The target is the chi subunit of DNA polymerase III from *Thiopseudomonas alkaliphila*. The binder is a nanobody, and both chains are numbered sequentially from their first residue.

Target sequence: MRVEFYVLPSQDNADRLRAACRLAVKAWRANWPTIIRCADEAEAETVNQLLWTFRSDCFIPHDLITENPQSPVLIASDHSLPNNQGLLISLHPTPYAEPNHFSRIIEIVNQAPNTLQQCRQNFVHYRKLQLNPQRVEL

Starting design, the first template: QVQLVESGGGLVRPGGSLRLSCAASGSSIRNMDMGWYRQAPGKQRELVARINYRGRTGYADSVKGRFTISRDNAKNAVYLQMNSLKPEDTAVYYCNAIYITRRRLEYWGQGTQVTVSS

This is the structural model for those sequences.
């Protein structure tokens, strides 16, 4: 299992949401089951809407986990997540309780002070679990 | 394997209407997200309209209010009603289908020409 922290240069949360959508498109094209874990229901609805209009050259199938838990791209918040051995894209402030449900975890962070603080806490959490988290500057 | 066959294209005057059809065979479209794309010569392919398996629709800004996508699962078909056609709508129109399962399965039709000209 791989845990990565993708660090964006801006402080704008909209850039984090767009980065999550770009990753979801790449993952779907590579046949990776994908979950985007949002901070709350409002952010999940925003991401759900963004995926509808995000790309002018394609769209991907996606659903809120409450609409269709079998969708290849799921959007969730504080829900219990299926063990699909796929990709978790996290916008959520805290780590998911069962990291072993996934083969790869990408935490999307930026330069906003609160997000950086959450990143440091989450990084330590994954290290204590011996998951060897990595930072990727974007 | 799913096959998609578009029809209903042709030559039409500005302000006219056309209805494109996409007939699917090999599997039911009930569990698919469907879309229409178009490509004009020398341009990138662009999304025109989409309709998910539950009937939710979305449109490109350039066609909103003029084009309507619909699906008929019983007839295994998807349609694009195009009204108030403009010369810039001239393109080859492609039907696209994507399964809503964990496994990525995507299908394209061969396209149908729409020409809007005096």
């Amino acid at each position: 299992m791989r845990v990565e922290f993708y660090v964006l240069p801006s402080q704008d949360n909209a850039d984090r949401l767009r980065a999550a959508c770009r990753l979801a498109v790449k993952a779907w094209r590579a046949n990776w089951p994908t979950i985007i874990r949002c901070a709350d229901e409002a952010e999940a609805e925003t991401v759900n809407q963004l995926l509808w209009t995000f790309r002018s050259d394609c769209f991907i199938p996606h659903d809120l986990i409450t609409e269709n838990p079998q969708s290849p791209v799921l959007i969730a918040s504080d829900h219990s997540l299926p063990n699909n051995q796929g990709l978790l894209i996290s916008l959520h402030p805290t780590p998911y309780a069962e990291p072993n449900h996934f083969s790869r975890i990408i935490e999307i962070v930026n330069q906003a002070p609160n997000t950086l603080q959450q990143c440091r806490q989450n990084f330590v959490h994954y290290r204590k679990l011996q998951l060897n988290p990595q930072r990727v500057e974007l | 394997q799913v096959q998609l066959v578009e029809s209903g294209g042709g030559l039409v005057r500005p302000g006219g209407s056309l209805r494109l059809s996409c007939a699917a065979s090999g599997s039911s479209i009930r569990n698919m997200d469907m879309g229409w794309y178009r490509q004009a010569p020398g341009k990138q392919r662009e999304l025109v309209a989409r309709i998910n398996y539950r009937g939710r629709t979305g449109y490109a800004d350039s066609v909103k209010g003029r084009f309507t996508i619909s699906r008929d699962n019983a007839k295994n078909a998807v349609y694009l009603q195009m009204n108030s056609l403009k010369p810039e709508d001239t393109a080859v129109y492609y039907c696209n289908a994507i399964y809503i399962t964990r496994r990525r399965l995507e299908y394209w039709g061969q396209g149908t020409q729409v020409t809007v000209s005096s």

Every structure and every effect on binding described here comes from a structure prediction model, not from a laboratory test.

## Design 1: Tyr99→Arg with Ile100→Val

Together, Tyr99→Arg and Ile100→Val in CDR3 are predicted to be beneficial for binding the target, relative to the starting design. In the starting design, the binder's Tyr99 only grazes the target's Pro61, while Ile100 lies loosely near the target's Asn68, Gln70, Ser71 and Pro72. After the change, Arg99 has no lasting contact with the target, whereas Val100 settles against the target's Ser71. The slimmer Val may fit this loop surface more closely, but the two mutations arrive together and neither can be credited alone. The pair is carried forward as the new template.

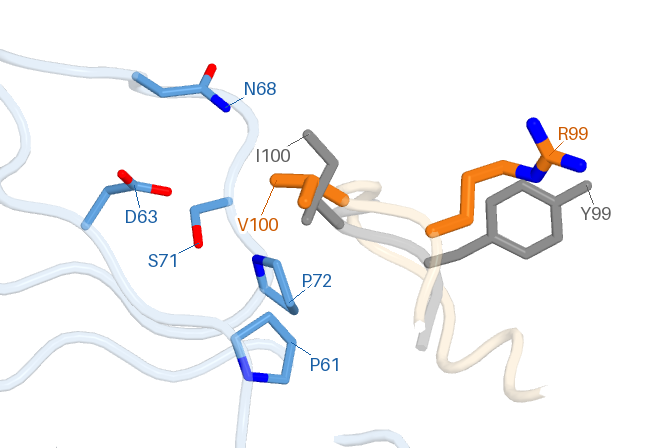
Close-up of Tyr99→Arg and Ile100→Val near the target's Pro61, Asp63, Asn68, Ser71 and Pro72, with old side chains in gray, new ones in orange and target residues in blue. These views use one predicted model apiece and draw its polar contacts as dashes; the discussion ignores those that don't recur across predictions.

## Design 2: Gly58→Asp

After Gly58→Asp in CDR2, the predicted affinity for the target is far lower. Gly58 has no side chain and sits at the edge of the interface, lightly touching the target's Trp52. Asp58 cannot be placed reliably by the model, so there are no new contacts to read. A plausible inference is that a charged side chain is unwelcome where there was none before, next to a large aromatic residue of the target. The template is unchanged.

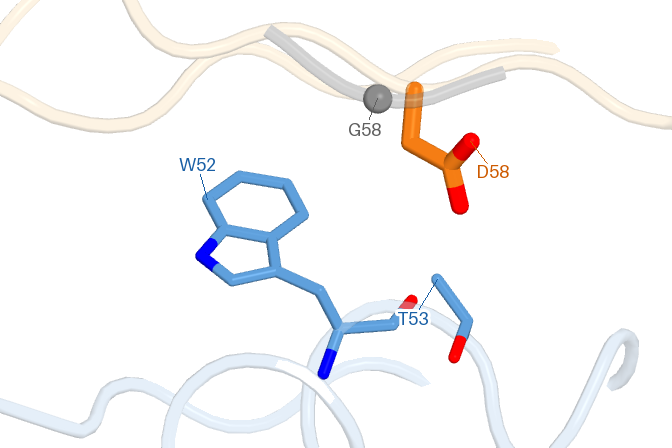
Close-up of Gly58→Asp near the target's Trp52 and Thr53.

## Design 3: Tyr53→Arg

The modelled interaction made by the Tyr53→Arg variant loses strength against the template. In the template, the CDR2 residue Tyr53 hydrogen-bonds to the target's Asp63 and Asn68 and rests against both. Arg53 replaces all of this with a salt bridge to Asp63. Elsewhere, the binder's Arg56 gains salt bridges with the target's Glu45 and Glu67, but Arg50 loses its hydrogen bond to the backbone of the target's Trp52, and Arg104 loses its packing against the target's Arg29. The new charge pairs evidently do not compensate in the prediction, perhaps because Tyr offers an aromatic face and a polar group at once, where Arg offers mainly charge. The template stays as it was.

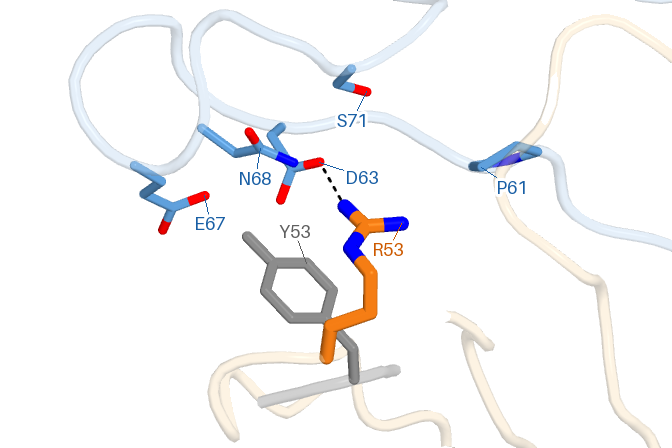
Close-up of Tyr53→Arg near the target's Pro61, Asp63, Glu67, Asn68 and Ser71.

## Design 4: Arg99→Tyr

With Arg99→Tyr in place, the binder is predicted to underperform the template. The mutation restores the starting residue at position 99 while keeping Val100, so it tests one half of the earlier pair. Neither Arg99 nor Tyr99 holds a lasting contact with the target. Around them, the binder's Arg102 gains a hydrogen bond to the target's Gln70, while Tyr53 loses its hydrogen bond to the target's Asn68 and Arg104 its packing against the target's Arg29. These contacts do not explain the result directly. What the comparison does show is that, beside Val100, the model prefers Arg at position 99 to Tyr. Arg99 therefore remains in the template.

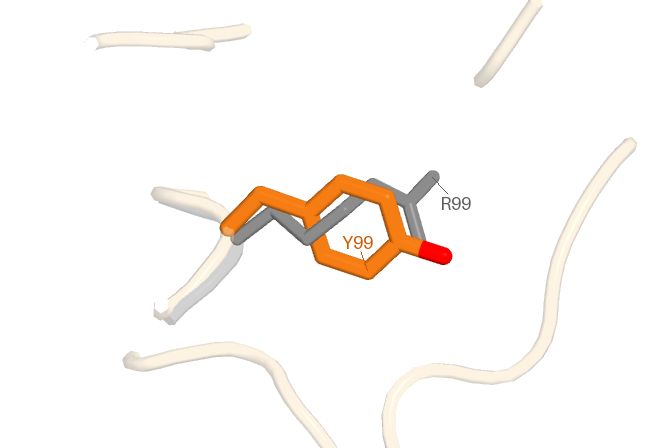
Close-up of Arg99→Tyr, where no target residue is close enough to be drawn.

## Design 5: Thr101→Arg with Arg102→Tyr

Thr101→Arg and Arg102→Tyr, made together in CDR3, are predicted to be strongly detrimental to binding the target, relative to the template. Thr101 lies lightly against the target's Gln70 and Pro72. Its neighbor Arg102 reaches loosely toward the target's Pro69, Gln70, Pro72, Pro82 and Asn84. Neither replacement takes up a position the model is sure of. The pair adds bulk and charge at one position and removes charge at the next, and this design alone cannot say which change does the harm. Neither mutation is kept.

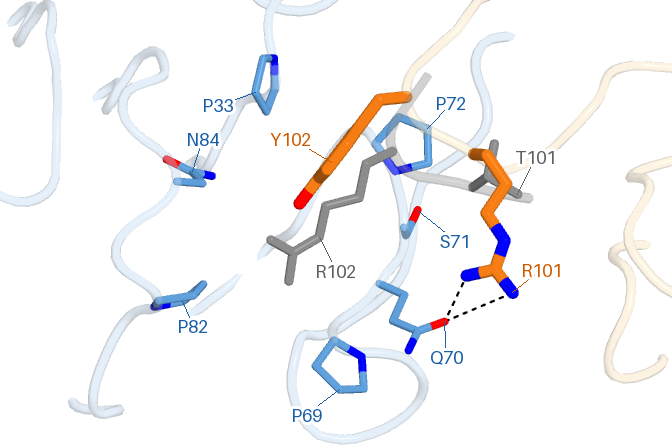
Close-up of Thr101→Arg and Arg102→Tyr near the target's Pro33, Pro69, Gln70, Ser71, Pro72, Pro82 and Asn84.

## Design 6: Arg50→Lys

After Arg50→Lys in CDR2, the predicted affinity for the target is far higher. Arg50 hydrogen-bonds through its side chain to the backbone of the target's Trp52 and lies against the target's Trp52 and Phe59. Lys50 does exactly the same. The differences appear around it: the binder's Leu47 now also packs against the target's Asp57 and Cys58, and the backbone of the binder's Thr57 hydrogen-bonds to Trp52, while Tyr53 loses its packing against the target's Asn68. Lys keeps the positive charge in a slimmer side chain, which may let the neighboring residues approach more closely. Lys50 joins the template.

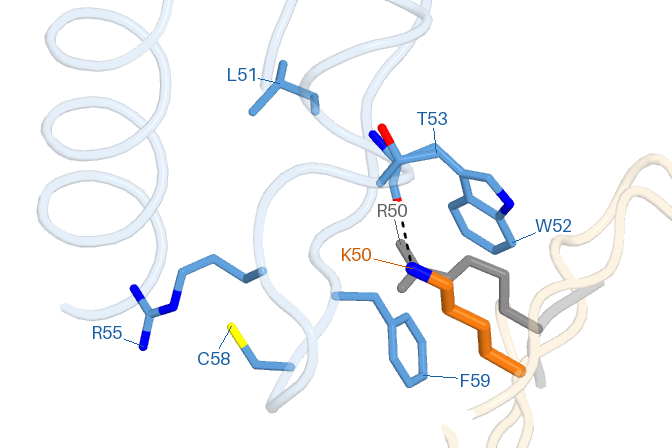
Close-up of Arg50→Lys near the target's Leu51, Trp52, Thr53, Arg55, Cys58 and Phe59.

## Design 7: Arg104→Phe

The modelled interaction made by the Arg104→Phe variant loses a great deal of strength against the template. Arg104, in CDR3, lies against the target's Trp28, Arg29 and Asn31, and its backbone hydrogen-bonds to Asn31. Phe104 keeps the backbone hydrogen bond and the contact with Trp28 but gives up the packing against Arg29 and Asn31. The binder's Tyr37 also loses the target's Phe59, and Leu47 loses the target's Asp57 and Cys58. Although Phe suits Trp28, a long, polar-ended side chain probably serves this mixed surface better. Arg104 stays in the template.

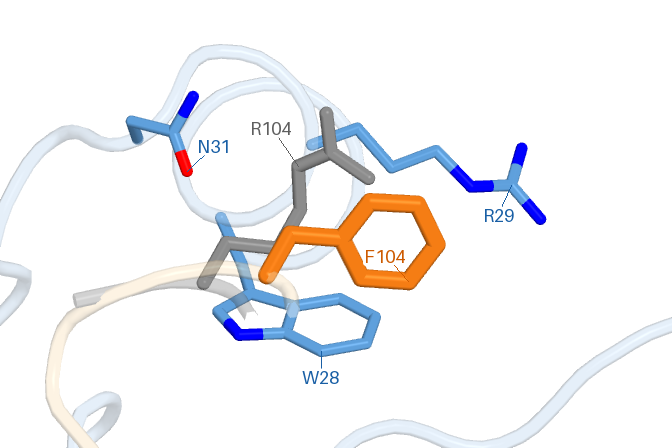
Close-up of Arg104→Phe near the target's Trp28, Arg29 and Asn31.

## Design 8: Ile98→Gln

With Ile98→Gln in place, the binder is predicted to underperform the template. Ile98, in CDR3, sits among the target's Trp28, Phe59 and Pro61. Gln98 touches the same three residues and even adds a hydrogen bond from its side chain to the backbone of Phe59. The contact list therefore looks slightly richer while the predicted binding is worse. The likely reason is polarity: an amide is a poorer partner than a hydrocarbon side chain for a largely nonpolar pocket. The template keeps Ile98.

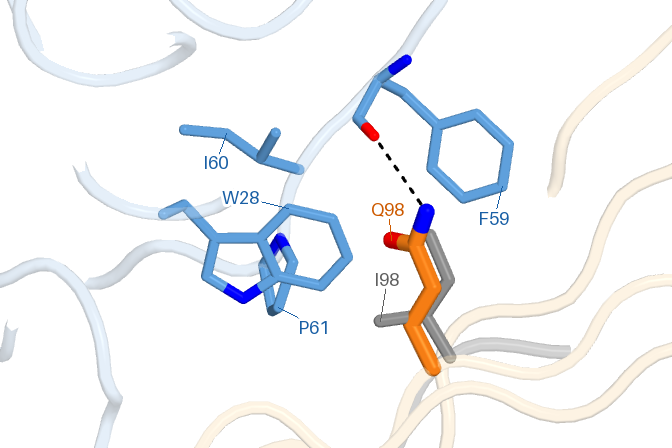
Close-up of Ile98→Gln near the target's Trp28, Phe59, Ile60 and Pro61.

## Design 9: Thr101→Arg

Thr101→Arg, now made alone, is predicted to be strongly detrimental to binding the target, relative to the template. Thr101 lightly touches the target's Gln70, Ser71 and Pro72; Arg101 lightly touches only Gln70 and Pro72. The losses spread to other binder residues: Tyr37 no longer packs against the target's Phe59, Val100 leaves Ser71, and Arg104 leaves Asn31. The larger, charged side chain may disturb the way the loop sits. This mutation is harmful without Arg102→Tyr beside it, though the separate effect of Arg102→Tyr remains unknown. Thr101 is retained.

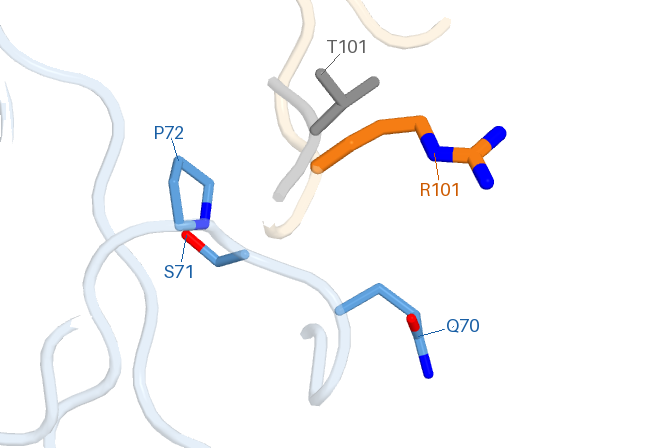
Close-up of Thr101→Arg near the target's Gln70, Ser71 and Pro72.

## Design 10: Arg56→Trp

After Arg56→Trp in CDR2, the predicted affinity for the target is higher. Arg56 packs only against the target's Trp52, whereas Trp56 covers Asn48, Gln49 and Trp52 on the same helix. Nearby, the binder's Lys50 gains side-chain hydrogen bonds to the backbones of the target's Arg55 and Cys58. The binder's Arg54 exchanges its hydrogen bond to the backbone of the target's Glu67 for a salt bridge with that residue, and Arg104 loses its packing against the target's Arg29. A broad aromatic side chain is a natural partner for the exposed Trp52, which probably accounts for much of the gain. Trp56 enters the template.

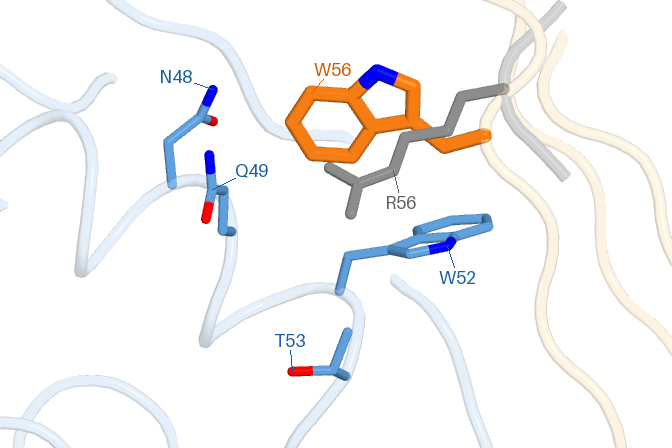
Close-up of Arg56→Trp near the target's Asn48, Gln49, Trp52 and Thr53.

## Design 11: Thr101→Ile

The modelled interaction made by the Thr101→Ile variant loses a great deal of strength against the template. Thr101 again has only light contact with the target's Gln70, Ser71 and Pro72, and Ile101 keeps only the first and last of these. The binder's Arg102 also loses its packing against Gln70. Ile carries no charge, so charge alone cannot explain the trouble at this position; both tested replacements are, however, bulkier than Thr. The template does not change.

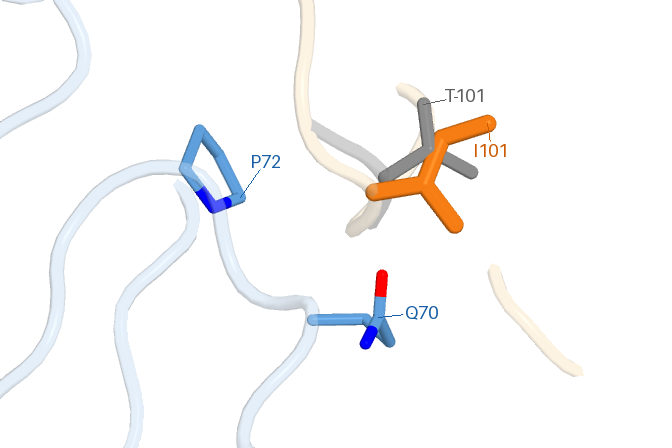
Close-up of Thr101→Ile near the target's Gln70 and Pro72.

## Design 12: Ile98→Tyr

With Ile98→Tyr in place, the binder is predicted to underperform the template by a wide margin. Ile98 packs against the target's Trp28, Phe59 and Pro61; Tyr98 keeps Phe59 and Pro61 but loses Trp28. Some contacts appear elsewhere in the binder: Tyr53 hydrogen-bonds to the target's Glu67, Arg54 forms a salt bridge with Glu45, and Val100 reaches Pro72. Others vanish, namely the salt bridge between Arg54 and the target's Asp63 and the packing of Arg102 against Gln70. Tyr is probably too large for a space that Ile fills well. Ile98 stays.

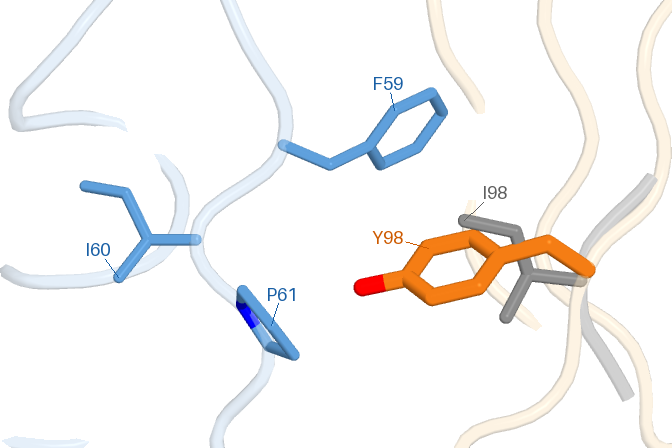
Close-up of Ile98→Tyr near the target's Phe59, Ile60 and Pro61, with the old binder laid onto the new pose.

## Design 13: Tyr53→Leu

Tyr53→Leu is predicted to be detrimental to binding the target, relative to the template. Tyr53 hydrogen-bonds to the target's Asp63 and Asn68 and packs against Asp63. Leu53 makes no lasting contact at all. The natural inference is that a purely nonpolar side chain has little to offer these two polar residues. Tyr53 is kept.

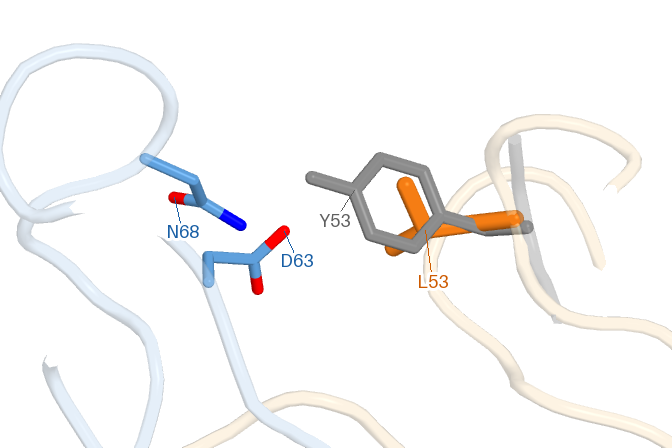
Close-up of Tyr53→Leu near the target's Asp63 and Asn68.

## Design 14: Tyr53→Phe with Arg104→Tyr

After Tyr53→Phe and Arg104→Tyr, the predicted affinity for the target is far lower. Phe53 loses the hydrogen bonds to the target's Asp63 and Asn68 and rests against Glu67 instead. Tyr104 has no lasting contact, so both the packing against the target's Trp28 and the backbone hydrogen bond to Asn31 are gone. The binder's Arg54 loses its salt bridge with Asp63, and Ile98 loses Trp28 and Pro61, while the backbone of Val100 gains a hydrogen bond to Asn68. Phe lacks the hydroxyl group of Tyr, which may matter at position 53, but the two effects cannot be separated here. Both positions revert to the template.

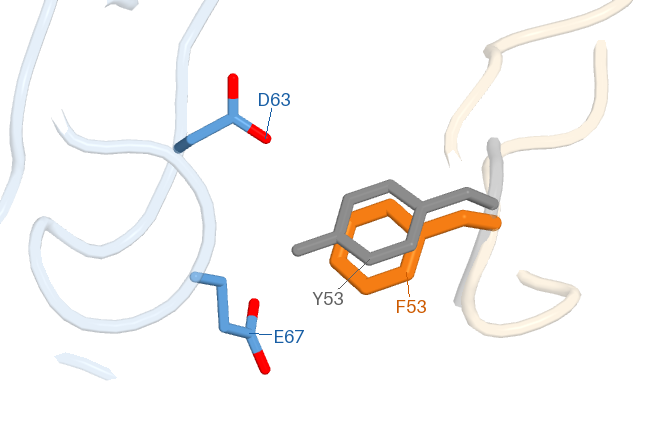
Close-up of the Tyr53→Phe half of the design near the target's Asp63 and Glu67, with the old binder laid onto the new pose.

## Design 15: Met34→Arg

The modelled interaction made by the Met34→Arg variant loses a great deal of strength against the template. Met34, in CDR1, lightly touches the target's Phe59, and so does Arg34. The one recorded loss is distant: the backbone-to-backbone hydrogen bond between the binder's Arg102 and the target's Gln70. These contacts do not account for so large a drop, though replacing a nonpolar side chain with a charged one is a plausible source of strain. Met34 remains.

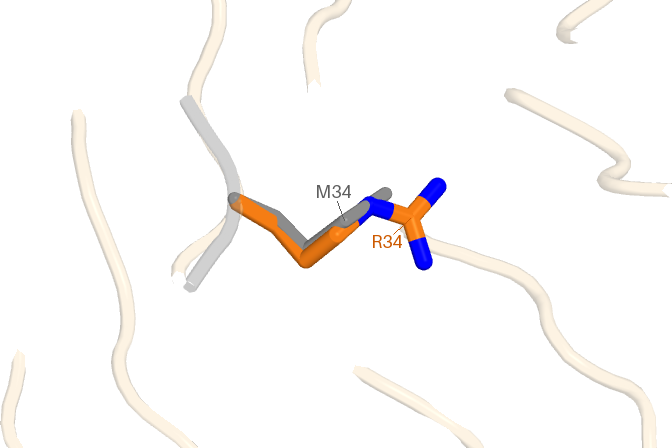
Close-up of Met34→Arg with the old binder laid onto the new pose, where no target residue is close enough to be drawn.

## Design 16: Gly35→Asn

With Gly35→Asn in place, the binder is predicted to underperform the template by a wide margin. Gly35, in CDR1, just reaches the target's Phe59, while Asn35 packs against it. That local gain coincides with losses: the binder's Tyr37 and Leu47 both leave Phe59, and Lys50 drops its hydrogen bond to the backbone of the target's Arg55. The added side chain probably takes up room that these neighbors need. Gly35 is kept.

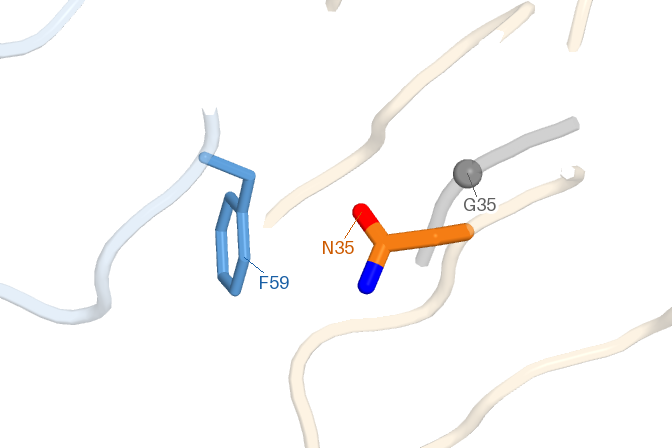
Close-up of Gly35→Asn near the target's Phe59.

## The best design

The best design overall is Design 10, which carries Arg50→Lys, Arg56→Trp, Tyr99→Arg and Ile100→Val. Its predicted binding is far better than that of the starting design, and the model is confident of its interface.

Final sequence: QVQLVESGGGLVRPGGSLRLSCAASGSSIRNMDMGWYRQAPGKQRELVAKINYRGWTGYADSVKGRFTISRDNAKNAVYLQMNSLKPEDTAVYYCNAIRVTRRRLEYWGQGTQVTVSS

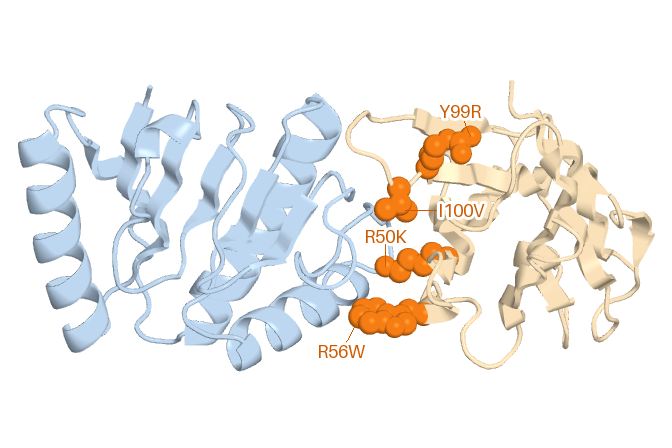
The whole final complex, with the target in pale blue, the binder in pale orange, and the side chains that differ from the start, Lys50, Trp56, Arg99 and Val100, as orange spheres.

## What this target wants from a binder

The predictions favor a binder that surrounds the target's Phe59 and Trp52 while meeting the polar and acidic residues beside them. At position 98, a compact nonpolar side chain is preferred: Ile outperforms both polar Gln and bulky Tyr among Trp28, Phe59 and Pro61. At position 50, Lys is favored over Arg, and its side chain reaches the backbones of Trp52, Arg55 and Cys58. At position 56, a broad aromatic residue is favored over Arg because it can cover Trp52 and its helix.

Position 53 calls for Tyr, which serves Asp63 and Asn68 better than Arg or Leu does; Phe also looks unpromising, but it was tested only alongside a change at position 104. There, Arg is favored over Phe, and probably over Tyr, with the same caution. Arg99 is preferred to Tyr when Val100 is present, for reasons the contacts leave open, and the separate value of Val100 is untested.

The predictions also advise against crowding. Thr101 tolerates neither Arg nor Ile, and Gly35 and Gly58 do poorly when given the one larger side chain tried at each. Met34 should not become Arg. Several of these failures keep or even add a contact at the mutated position, so a new contact is worth little if it disturbs the residues already gathered around Phe59.